Side-chain changes in a nanobody against a transmembrane protein

The target is a transmembrane protein, or possibly one domain of it: MPDTSCNPLDILDFWWTAGPQSWFKRDPHFDAIIRDRFSGCMEAALSGRLDAWADTPHGALALLLLLDQFPRNVFRDDARAFAGDARAQAIAAKAVDAGFDRAFPKDGRTFFYLPFEHAEDMAQQERAVDLFRRLGDQTYYHYALVHMDVIRRFGRFPHRNAVLGRASTAAEKAYLDDGGFGA

The starting binder is a 124-residue nanobody: QVQLVESGGGLVQAGGSLTLSCVASGRTRRINATGWFRQAPGKEREFVAAIFRITGITNYADSVKGRFTISRDDAKNTVYLQMNSLKPEETAVYYCAANLKGYLLDDPEWYDYWGQGTQVTVSS

Folding the sequences together gives this model.
């Protein structure tokens, strides 16, 4: 196996140096930097080899970025974007239960909660909404509500159906055709 | 593919009130959020307030919190900005803008469509 000189602090420094202007937009240049620098770390995280990072607040946060955020940057329009989601959800649940999110300012806490928001599961969606409501940021709260409403309506995210090879129902097709949430 | 038309600007005395309207037409179901910005002569555009179309959740610049209220009427495709307790330094052209997608609602770069603006003048 290649040596991954993975360090949680390098991942956190990269992410917070990039900032919100980079986090939530499609940018092939930013995506390429992540791919070039962190693909080895991301693969180690996906295989469970970095799970011990979850024992500390900074390690857990870096691991969640590798599992929940980086695959979405690297694998645009590809099912592999979601490959880390189940592991991220389990790690986020344990980390939040242990209070690790409270070690960080609001912008850091967000990434402990996003794995719940990305889950095709109503209980996790309800958890995300409650956490983002308490966070106090109106924009994150808005997006938590939008995600939960999609899961309430369909039990899954219809905008993922094509990439996942899932046939859309008539109701899901109508929702997407009418400009429903699909980003 | 979205057109925005502001109205309701005018002259008002300090301490007074004014309601701005922004009527959207075209592909209005694609609008994620509608924002109000203002620009005084020689200054950059400044965020005032925004409202998400689906949830009605609002954001305000600190300088206007408690005095300005953004609201919507989805049946009319209209967003309102109620401005109370107006100050002379709030004299500016007020612009309505539509964000189709994105997080940073206080940044004009994230808005895809803009109205022509309406002048608000607050006299001392």
């Amino acid at each position: 196996m290649p040596d991954t000189s993975c360090n949680p602090l390098d991942i956190l420094d990269f992410w917070w140096t990039a900032g919100p202007q980079s986090w939530f937009k499609r940018d092939p240049h930013f995506d390429a930097i992540i791919r070039d620098r962190f693909s080895g770390c991301m693969e180690a995280a996906l295989s469970g080899r970095l799970d011990a990072w979850a024992d500390t607040p900074h390690g857990a946060l870096a691991l969640l970025l590798l599992l929940d955020q980086f695959p979405r940057n690297v694998f645009r329009d590809d099912a592999r974007a979601f490959a880390g989601d189940a592991r991220a959800q389990a790690i986020a649940a344990k980390a939040v239960d242990a209070g690790f999110d409270r070690a960080f300012p609001k912008d850091g806490r967000t990434f402990f909660y996003l794995p719940f928001e990305h889950a095709e599961d109503m209980a996790q969606q309800e958890r995300a909404v409650d956490l983002f409501r308490r966070l106090g940021d109106q924009t994150y709260y808005h997006y938590a509500l939008v995600h939960m409403d999609v899961i309430r309506r369909f039990g899954r995210f219809p905008h993922r159906n094509a990439v996942l090879g899932r046939a859309s129902t008539a109701a899901e097709k109508a929702y997407l055709d009418d400009g429903g949430f699909g980003a | 593919q979205v057109q925005l038309v502001e109205s309701g600007g005018g002259l008002v005395q300090a301490g007074g009130s004014l309601t701005l309207s922004c009527v959207a037409s075209g592909r209005t179901r694609r609008i994620n959020a509608t924002g109000w910005f203002r620009q005084a002569p020689g200054k950059e555009r400044e965020f005032v307030a925004a409202i998400f179309r689906i949830t009605g959740i609002t954001n305000y610049a600190d300088s206007v919190k408690g005095r300005f209220t953004i609201s919507r009427d989805d049946a009319k495709n209209t967003v309102y900005l109620q401005m109370n307790s107006l100050k002379p330094e709030e004299t500016a052209v007020y612009y309505c803008a539509a964000n189709l997608k994105g997080y940073l609602l206080d940044d004009p770069e994230w808005y895809d469509y803009w109205g022509q603006g309406t002048q608000v003048t607050v006299s001392s």

The site is largely helical. The binder's CDR2 lies against the target's Gln138 to Leu145, CDR3 reaches across to the patch around Pro20, Gln21 and Phe24, and CDR1 touches Tyr143 and Asp178. Numbering is sequential along each chain rather than by an antibody scheme. All structures and outcomes here are predictions and may not reflect real binding. Each mutant is made from, and compared with, the best design so far, the incumbent.

In the mutant carrying p.Ile54Val and p.Ile57Phe, both in CDR2, predicted recognition of the target is poorer. Ile54 has no steady contact, and valine only grazes the target's His142. Phe57 keeps the isoleucine's packing on the target's Gln138, Tyr141 and His142 and adds Leu145, which the binder's Thr55 gives up. The contacts do not explain the setback, and both changes are dropped.

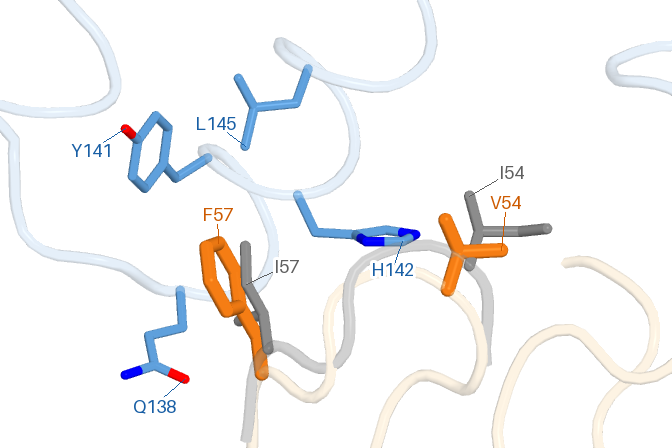
Changes p.Ile54Val and p.Ile57Phe near the target's Gln138, Tyr141, His142 and Leu145, with old side chains gray, new ones orange and target residues blue. Here and below, any dashes link polar atoms that lie close in one sampled model; the text follows the consensus of the predictions, so the two can differ.

The CDR3 change p.Asp107Tyr seems to matter little for predicted binding. The aspartate hydrogen-bonds to the target's Gln21, whereas the tyrosine merely brushes it. That bond is apparently worth little, and the incumbent stays.

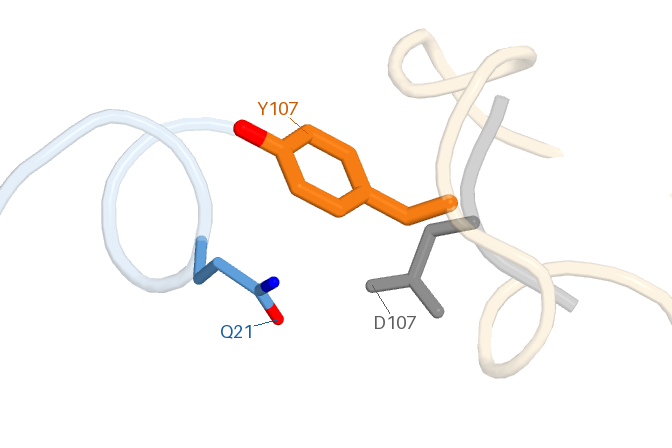
Change p.Asp107Tyr beside the target's Gln21.

If the binder takes p.Phe52Arg in CDR2, the complex is expected to form far less readily. Phe52 rests on the target's Thr139, His142 and Tyr143, and the arginine mutant cannot be placed with confidence. A flexible, charged side chain is probably a poor substitute for a ring against these aromatic neighbours. Phe52 is retained.

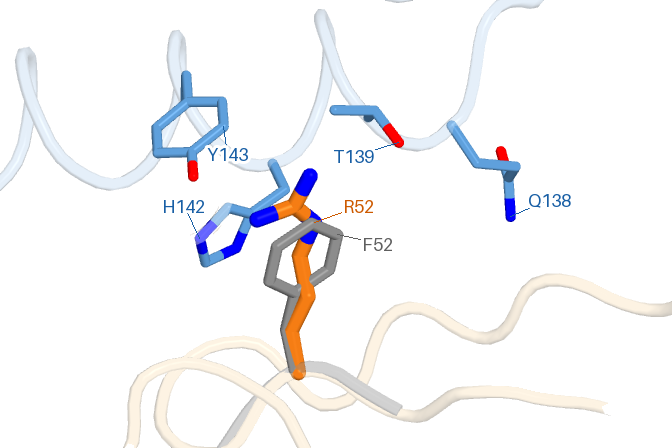
Change p.Phe52Arg, laid onto the earlier design's pose, with the target's Thr139, His142 and Tyr143.

With p.Asn32Asp in CDR1, predicted affinity is essentially flat. Aspartate keeps the asparagine's hydrogen bond to the target's Tyr143, packs on that residue and also bonds to His142. Meanwhile the binder's Tyr103 loses its packing on the target's Thr139 and Tyr140, so gains and losses may cancel. The change is not kept.

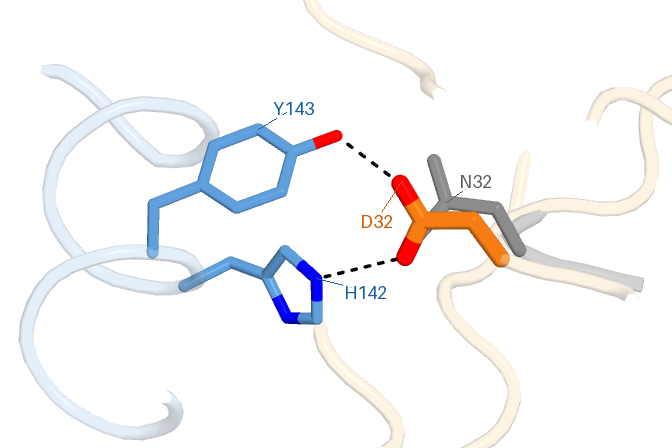
Change p.Asn32Asp with the target's His142 and Tyr143.

In the p.Lys101Gly mutant, modelled recognition is better. This CDR3 lysine has no steady contact, the glycine only skims the target's Tyr143, and the binder's Thr55 loses its packing on the target's Leu145. The contacts offer no explanation, though glycine may let the loop settle more comfortably. This mutant becomes the incumbent.

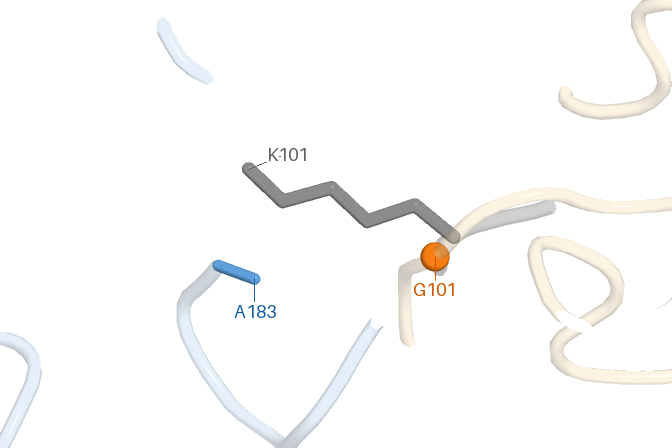
Change p.Lys101Gly with the target's Ala183.

Together, p.Ile54Leu and p.Asp107Tyr seem to help predicted binding. Neither old residue has a steady contact in the incumbent. Leu54, branching further from the backbone than isoleucine, packs on the target's hydrophobic Val146, while Tyr107 just grazes Gln21. The binder also gains a backbone hydrogen bond from Thr58 to the target's Gln138, and its Trp110 bonds to and packs on the target's Gln21. Leucine is the likelier contributor, since the tyrosine was neutral earlier, but it is not tested alone. Both changes are carried forward.

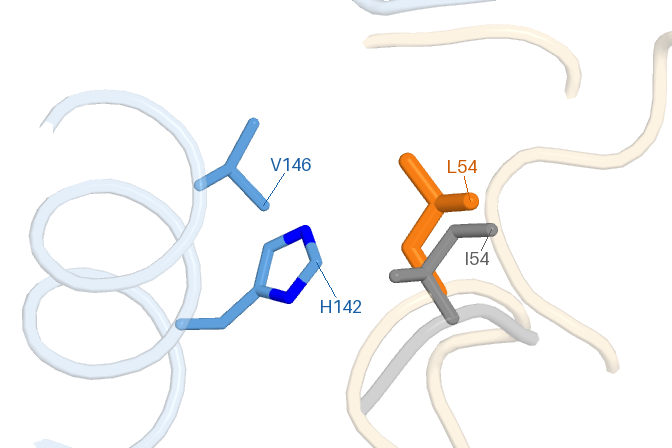
Change p.Ile54Leu with the target's His142 and Val146.

If the binder acquires p.Asn32Asp along with p.Trp110Glu in CDR3, the complex should form less readily in the model. Asp32 again bonds to the target's His142 and Tyr143. Glu110 makes no steady contact, giving up the tryptophan's hold on the target's Gln21 and Lys25. The binder's Leu54 and Thr58 also lose their new contacts. This pair alone cannot tell us which change is responsible, and the incumbent stands.

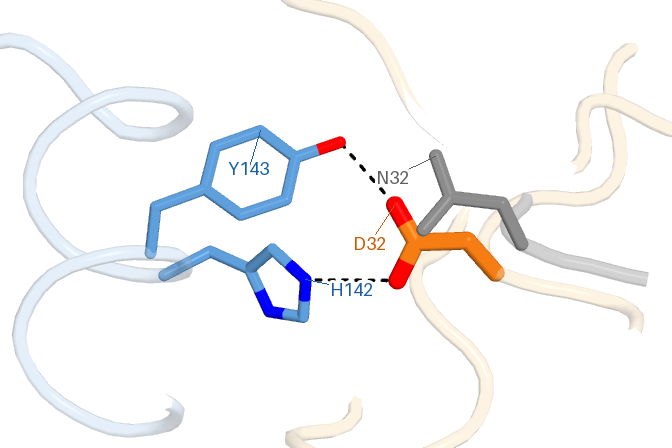
Change p.Asn32Asp against the target's His142 and Tyr143.

For p.Trp110Glu by itself, predicted affinity goes up. The tryptophan's hydrogen bond to the target's Gln21 and its packing on Gln21 and Lys25 disappear with nothing in their place, so the contacts do not account for the gain. Perhaps this position suits a polar side chain facing solvent. The comparison does implicate Asp32 in the preceding setback, at least in this background. The Glu110 mutant is the new incumbent.

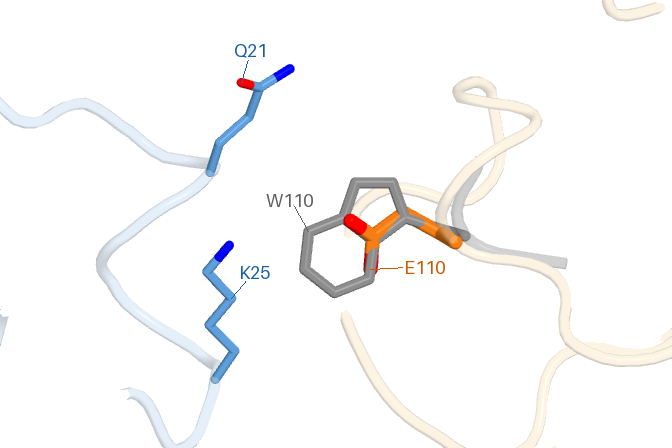
Change p.Trp110Glu near the target's Gln21 and Lys25.

In the CDR2 mutant with p.Arg53Lys and p.Thr55Ile, computed recognition is far poorer. Arg53 hydrogen-bonds to the backbone of the target's Gly179, while the shorter lysine finds no steady partner. Ile55 packs on the target's His142 and Leu145 but lacks the hydroxyl for threonine's bond to His142. Losing these polar links plausibly outweighs the added packing, although their shares cannot be separated. Neither change is kept.

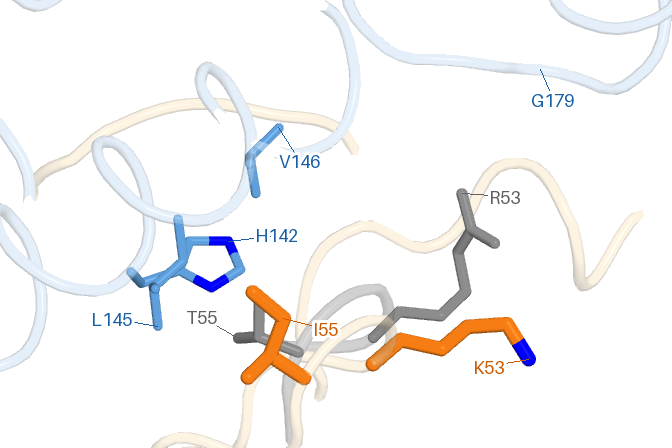
Changes p.Arg53Lys and p.Thr55Ile with the target's His142, Leu145, Val146 and Gly179.

The CDR3 change p.Leu105Arg seems to hurt predicted binding badly. Leucine hardly touches the target's Thr139, whereas arginine forms salt bridges with the target's Asp107 and Asp137 and packs on Tyr140. However, the binder's Asn59 and Tyr103 lose their contacts with the target's Thr139, and its Leu104 comes off the target's Pro20. Reaching the acids may pull the interface out of register, so Leu105 stays.

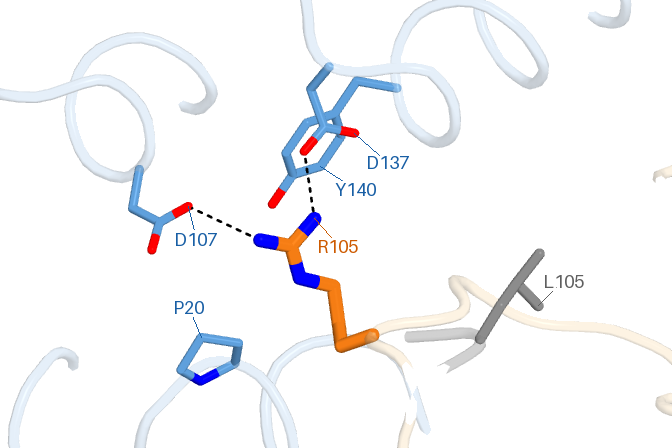
Change p.Leu105Arg, with the old binder laid onto the new pose, among the target's Pro20, Asp107, Asp137 and Tyr140.

If the binder takes p.Leu104Gln in CDR3, the complex is predicted to form about as readily. Both side chains pack on the target's Pro20 and Gln21, suggesting that this spot accepts a polar residue of similar size. The incumbent is unchanged.

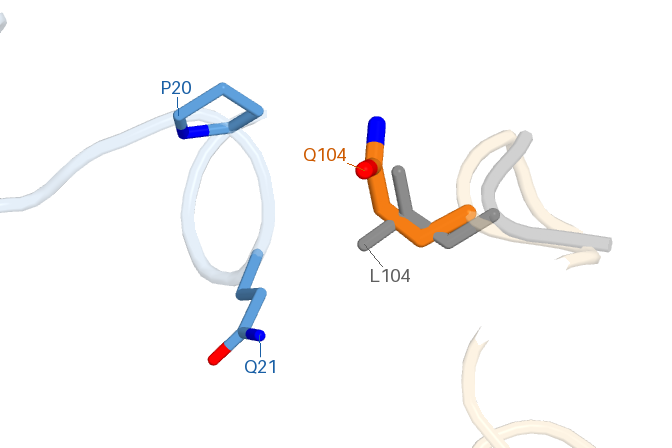
Change p.Leu104Gln against the target's Pro20 and Gln21.

With p.Gly102Thr in CDR3, predicted affinity goes down. The backbone hydrogen bond to the target's Tyr143 survives, and the binder's Tyr107 and Glu109 pick up contacts with the target's Gln21. Over in CDR2, though, Thr58 and Asn59 lose their bonds to the target's Gln138 and Thr139. Adding a side chain here may shift how the whole binder sits, and the glycine is retained.

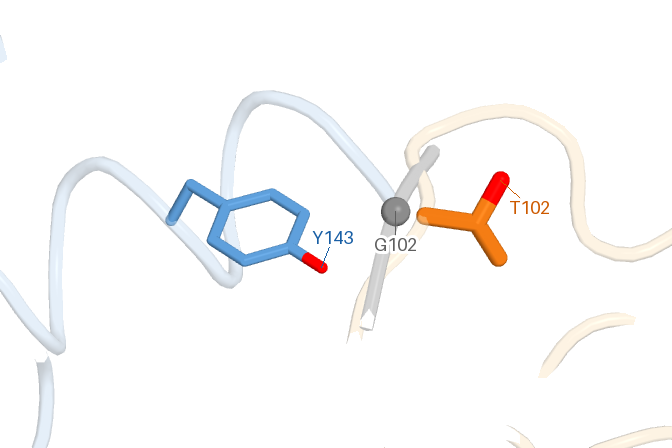
Change p.Gly102Thr beside the target's Tyr143.

In the p.Leu54Lys mutant, recognition is predicted to be poorer. In the incumbent, Leu54 packs on the target's Val146 and Phe181. Lysine only brushes His142 and Gly179 to Phe181, and the binder's neighbouring Arg53 loses its bond to the target's Gly179. This hydrophobic patch presumably offers little to a charged amine, so the leucine stays.

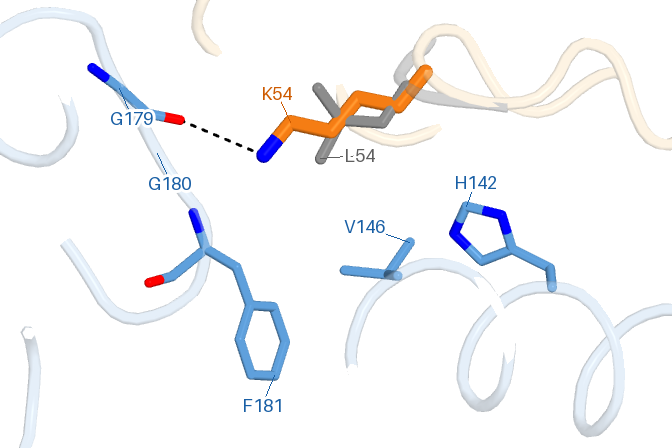
Change p.Leu54Lys among the target's His142, Val146, Gly179, Gly180 and Phe181.

The CDR3 change p.Tyr103Ile seems to hurt modelled binding. Isoleucine packs on the same target residues as tyrosine, Phe24, Thr139, Tyr140 and Tyr143, so no lost partner explains the result. A flat ring may simply fill this aromatic pocket better than a shorter, branched chain. The change is dropped.

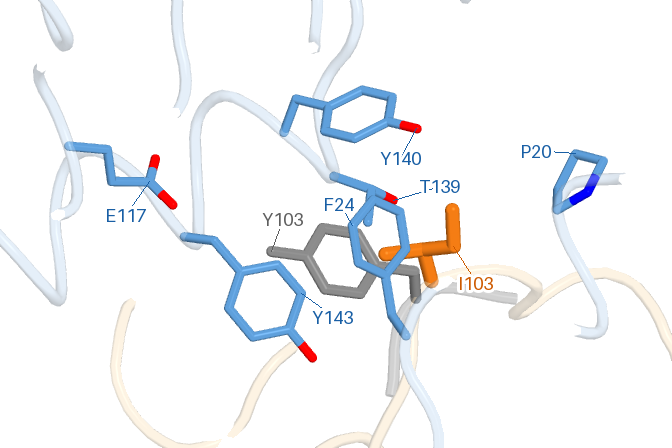
Change p.Tyr103Ile with the target's Phe24, Thr139, Tyr140 and Tyr143.

If the binder carries both p.Gly102Ser and p.Tyr103Trp, the complex is expected to form far less readily. Ser102 loses the glycine's backbone bond to the target's Tyr143, while Trp103 keeps the tyrosine's packing partners. As with Thr102, the binder gains contacts at the target's Gln21 and loses the bond from its Thr58 to the target's Gln138. Crowding is a reasonable guess, but it cannot be pinned on either change, and the incumbent holds.

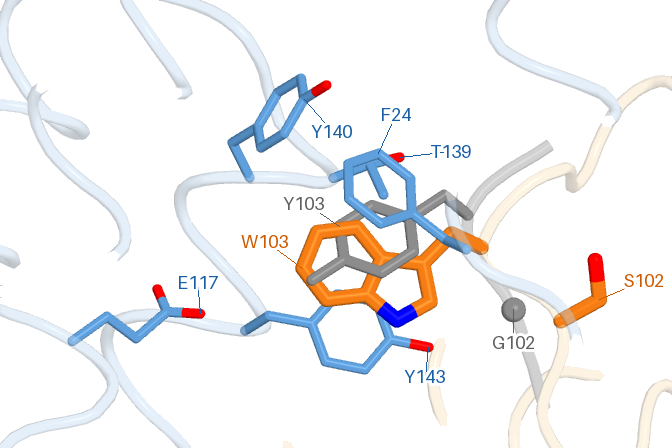
Changes p.Gly102Ser and p.Tyr103Trp with the target's Phe24, Thr139, Tyr140 and Tyr143.

For p.Asn32Met, predicted affinity falls sharply. Asparagine's hydrogen bond to the target's Tyr143 gives way to glancing contacts with His142, Tyr143 and Phe181, and the binder's Arg53 and Thr58 lose their bonds too. Taken with the aspartate mutants, this suggests that the position needs a short hydrogen-bonding side chain, preferably neutral. Asn32 remains.

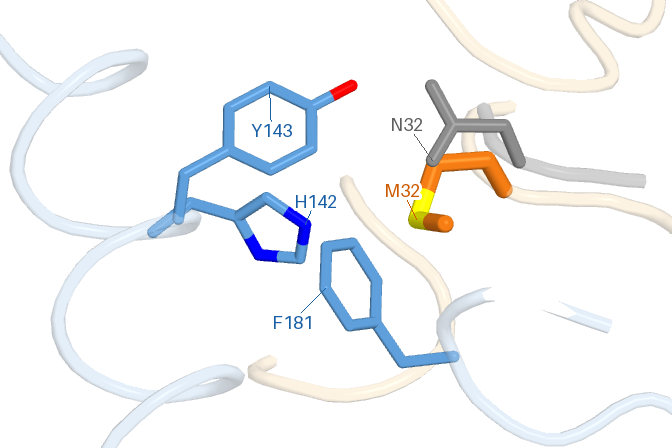
Change p.Asn32Met near the target's His142, Tyr143 and Phe181.

In the mutant combining p.Phe52Leu and p.Thr55Glu, predicted recognition is far poorer. The changes remove the ring that packs on the target's Thr139, His142 and Tyr143 and the hydroxyl that bonds to His142, and no reliable arrangement of the complex emerges. This echoes the arginine at position 52, although the glutamate could be equally responsible. Both changes are discarded.

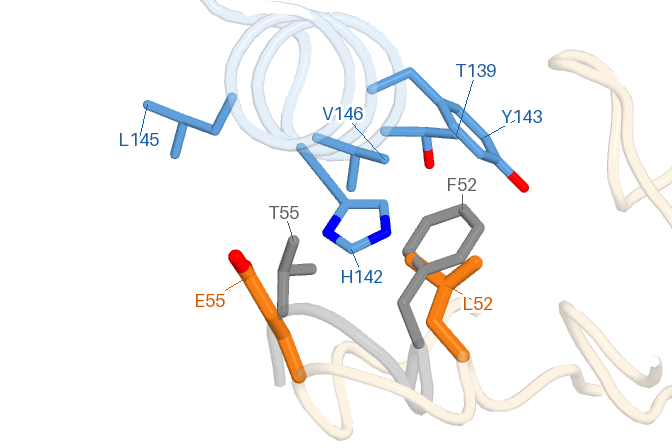
Changes p.Phe52Leu and p.Thr55Glu with the target's Thr139, His142, Tyr143, Leu145 and Val146.

The best design overall carries p.Ile54Leu, p.Lys101Gly, p.Asp107Tyr and p.Trp110Glu, and is predicted to bind far better than the start, with a confidently modelled interface. Its sequence is: QVQLVESGGGLVQAGGSLTLSCVASGRTRRINATGWFRQAPGKEREFVAAIFRLTGITNYADSVKGRFTISRDDAKNTVYLQMNSLKPEETAVYYCAANLGGYLLDYPEEYDYWGQGTQVTVSS

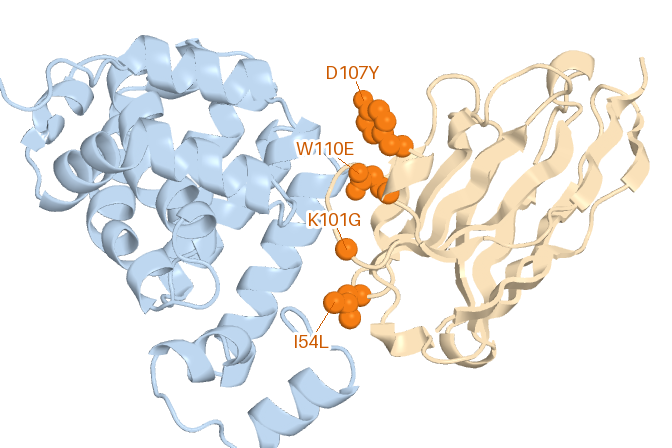
The final complex, with the target pale blue, the binder pale orange and side chains that differ from the start as orange spheres.

The predictions favor a binder that fits closely around the target's Gln138 to Val146. On the binder, that means Phe52 against the target's His142 and Tyr143, Tyr103 in the aromatic pocket, and a hydrophobic Leu54 on the target's Val146 and Phe181. They favor a neutral amide at binder position 32, glycines at 101 and 102, and keeping the hydrogen bonds from Arg53 and Thr55, though those two were only changed in pairs. The binder's Arg29, Ile57, Thr58 and Asn59 supply further contacts.

Near the target's Gln21 the predictions are more relaxed: binder position 104 takes leucine or glutamine, 107 takes aspartate or tyrosine, and 110 does better as glutamate than as tryptophan. They argue against arginine at 52 or 105, lysine at 54, methionine at 32, and any new salt bridge or peripheral contact that costs the binder its fit against the central helix.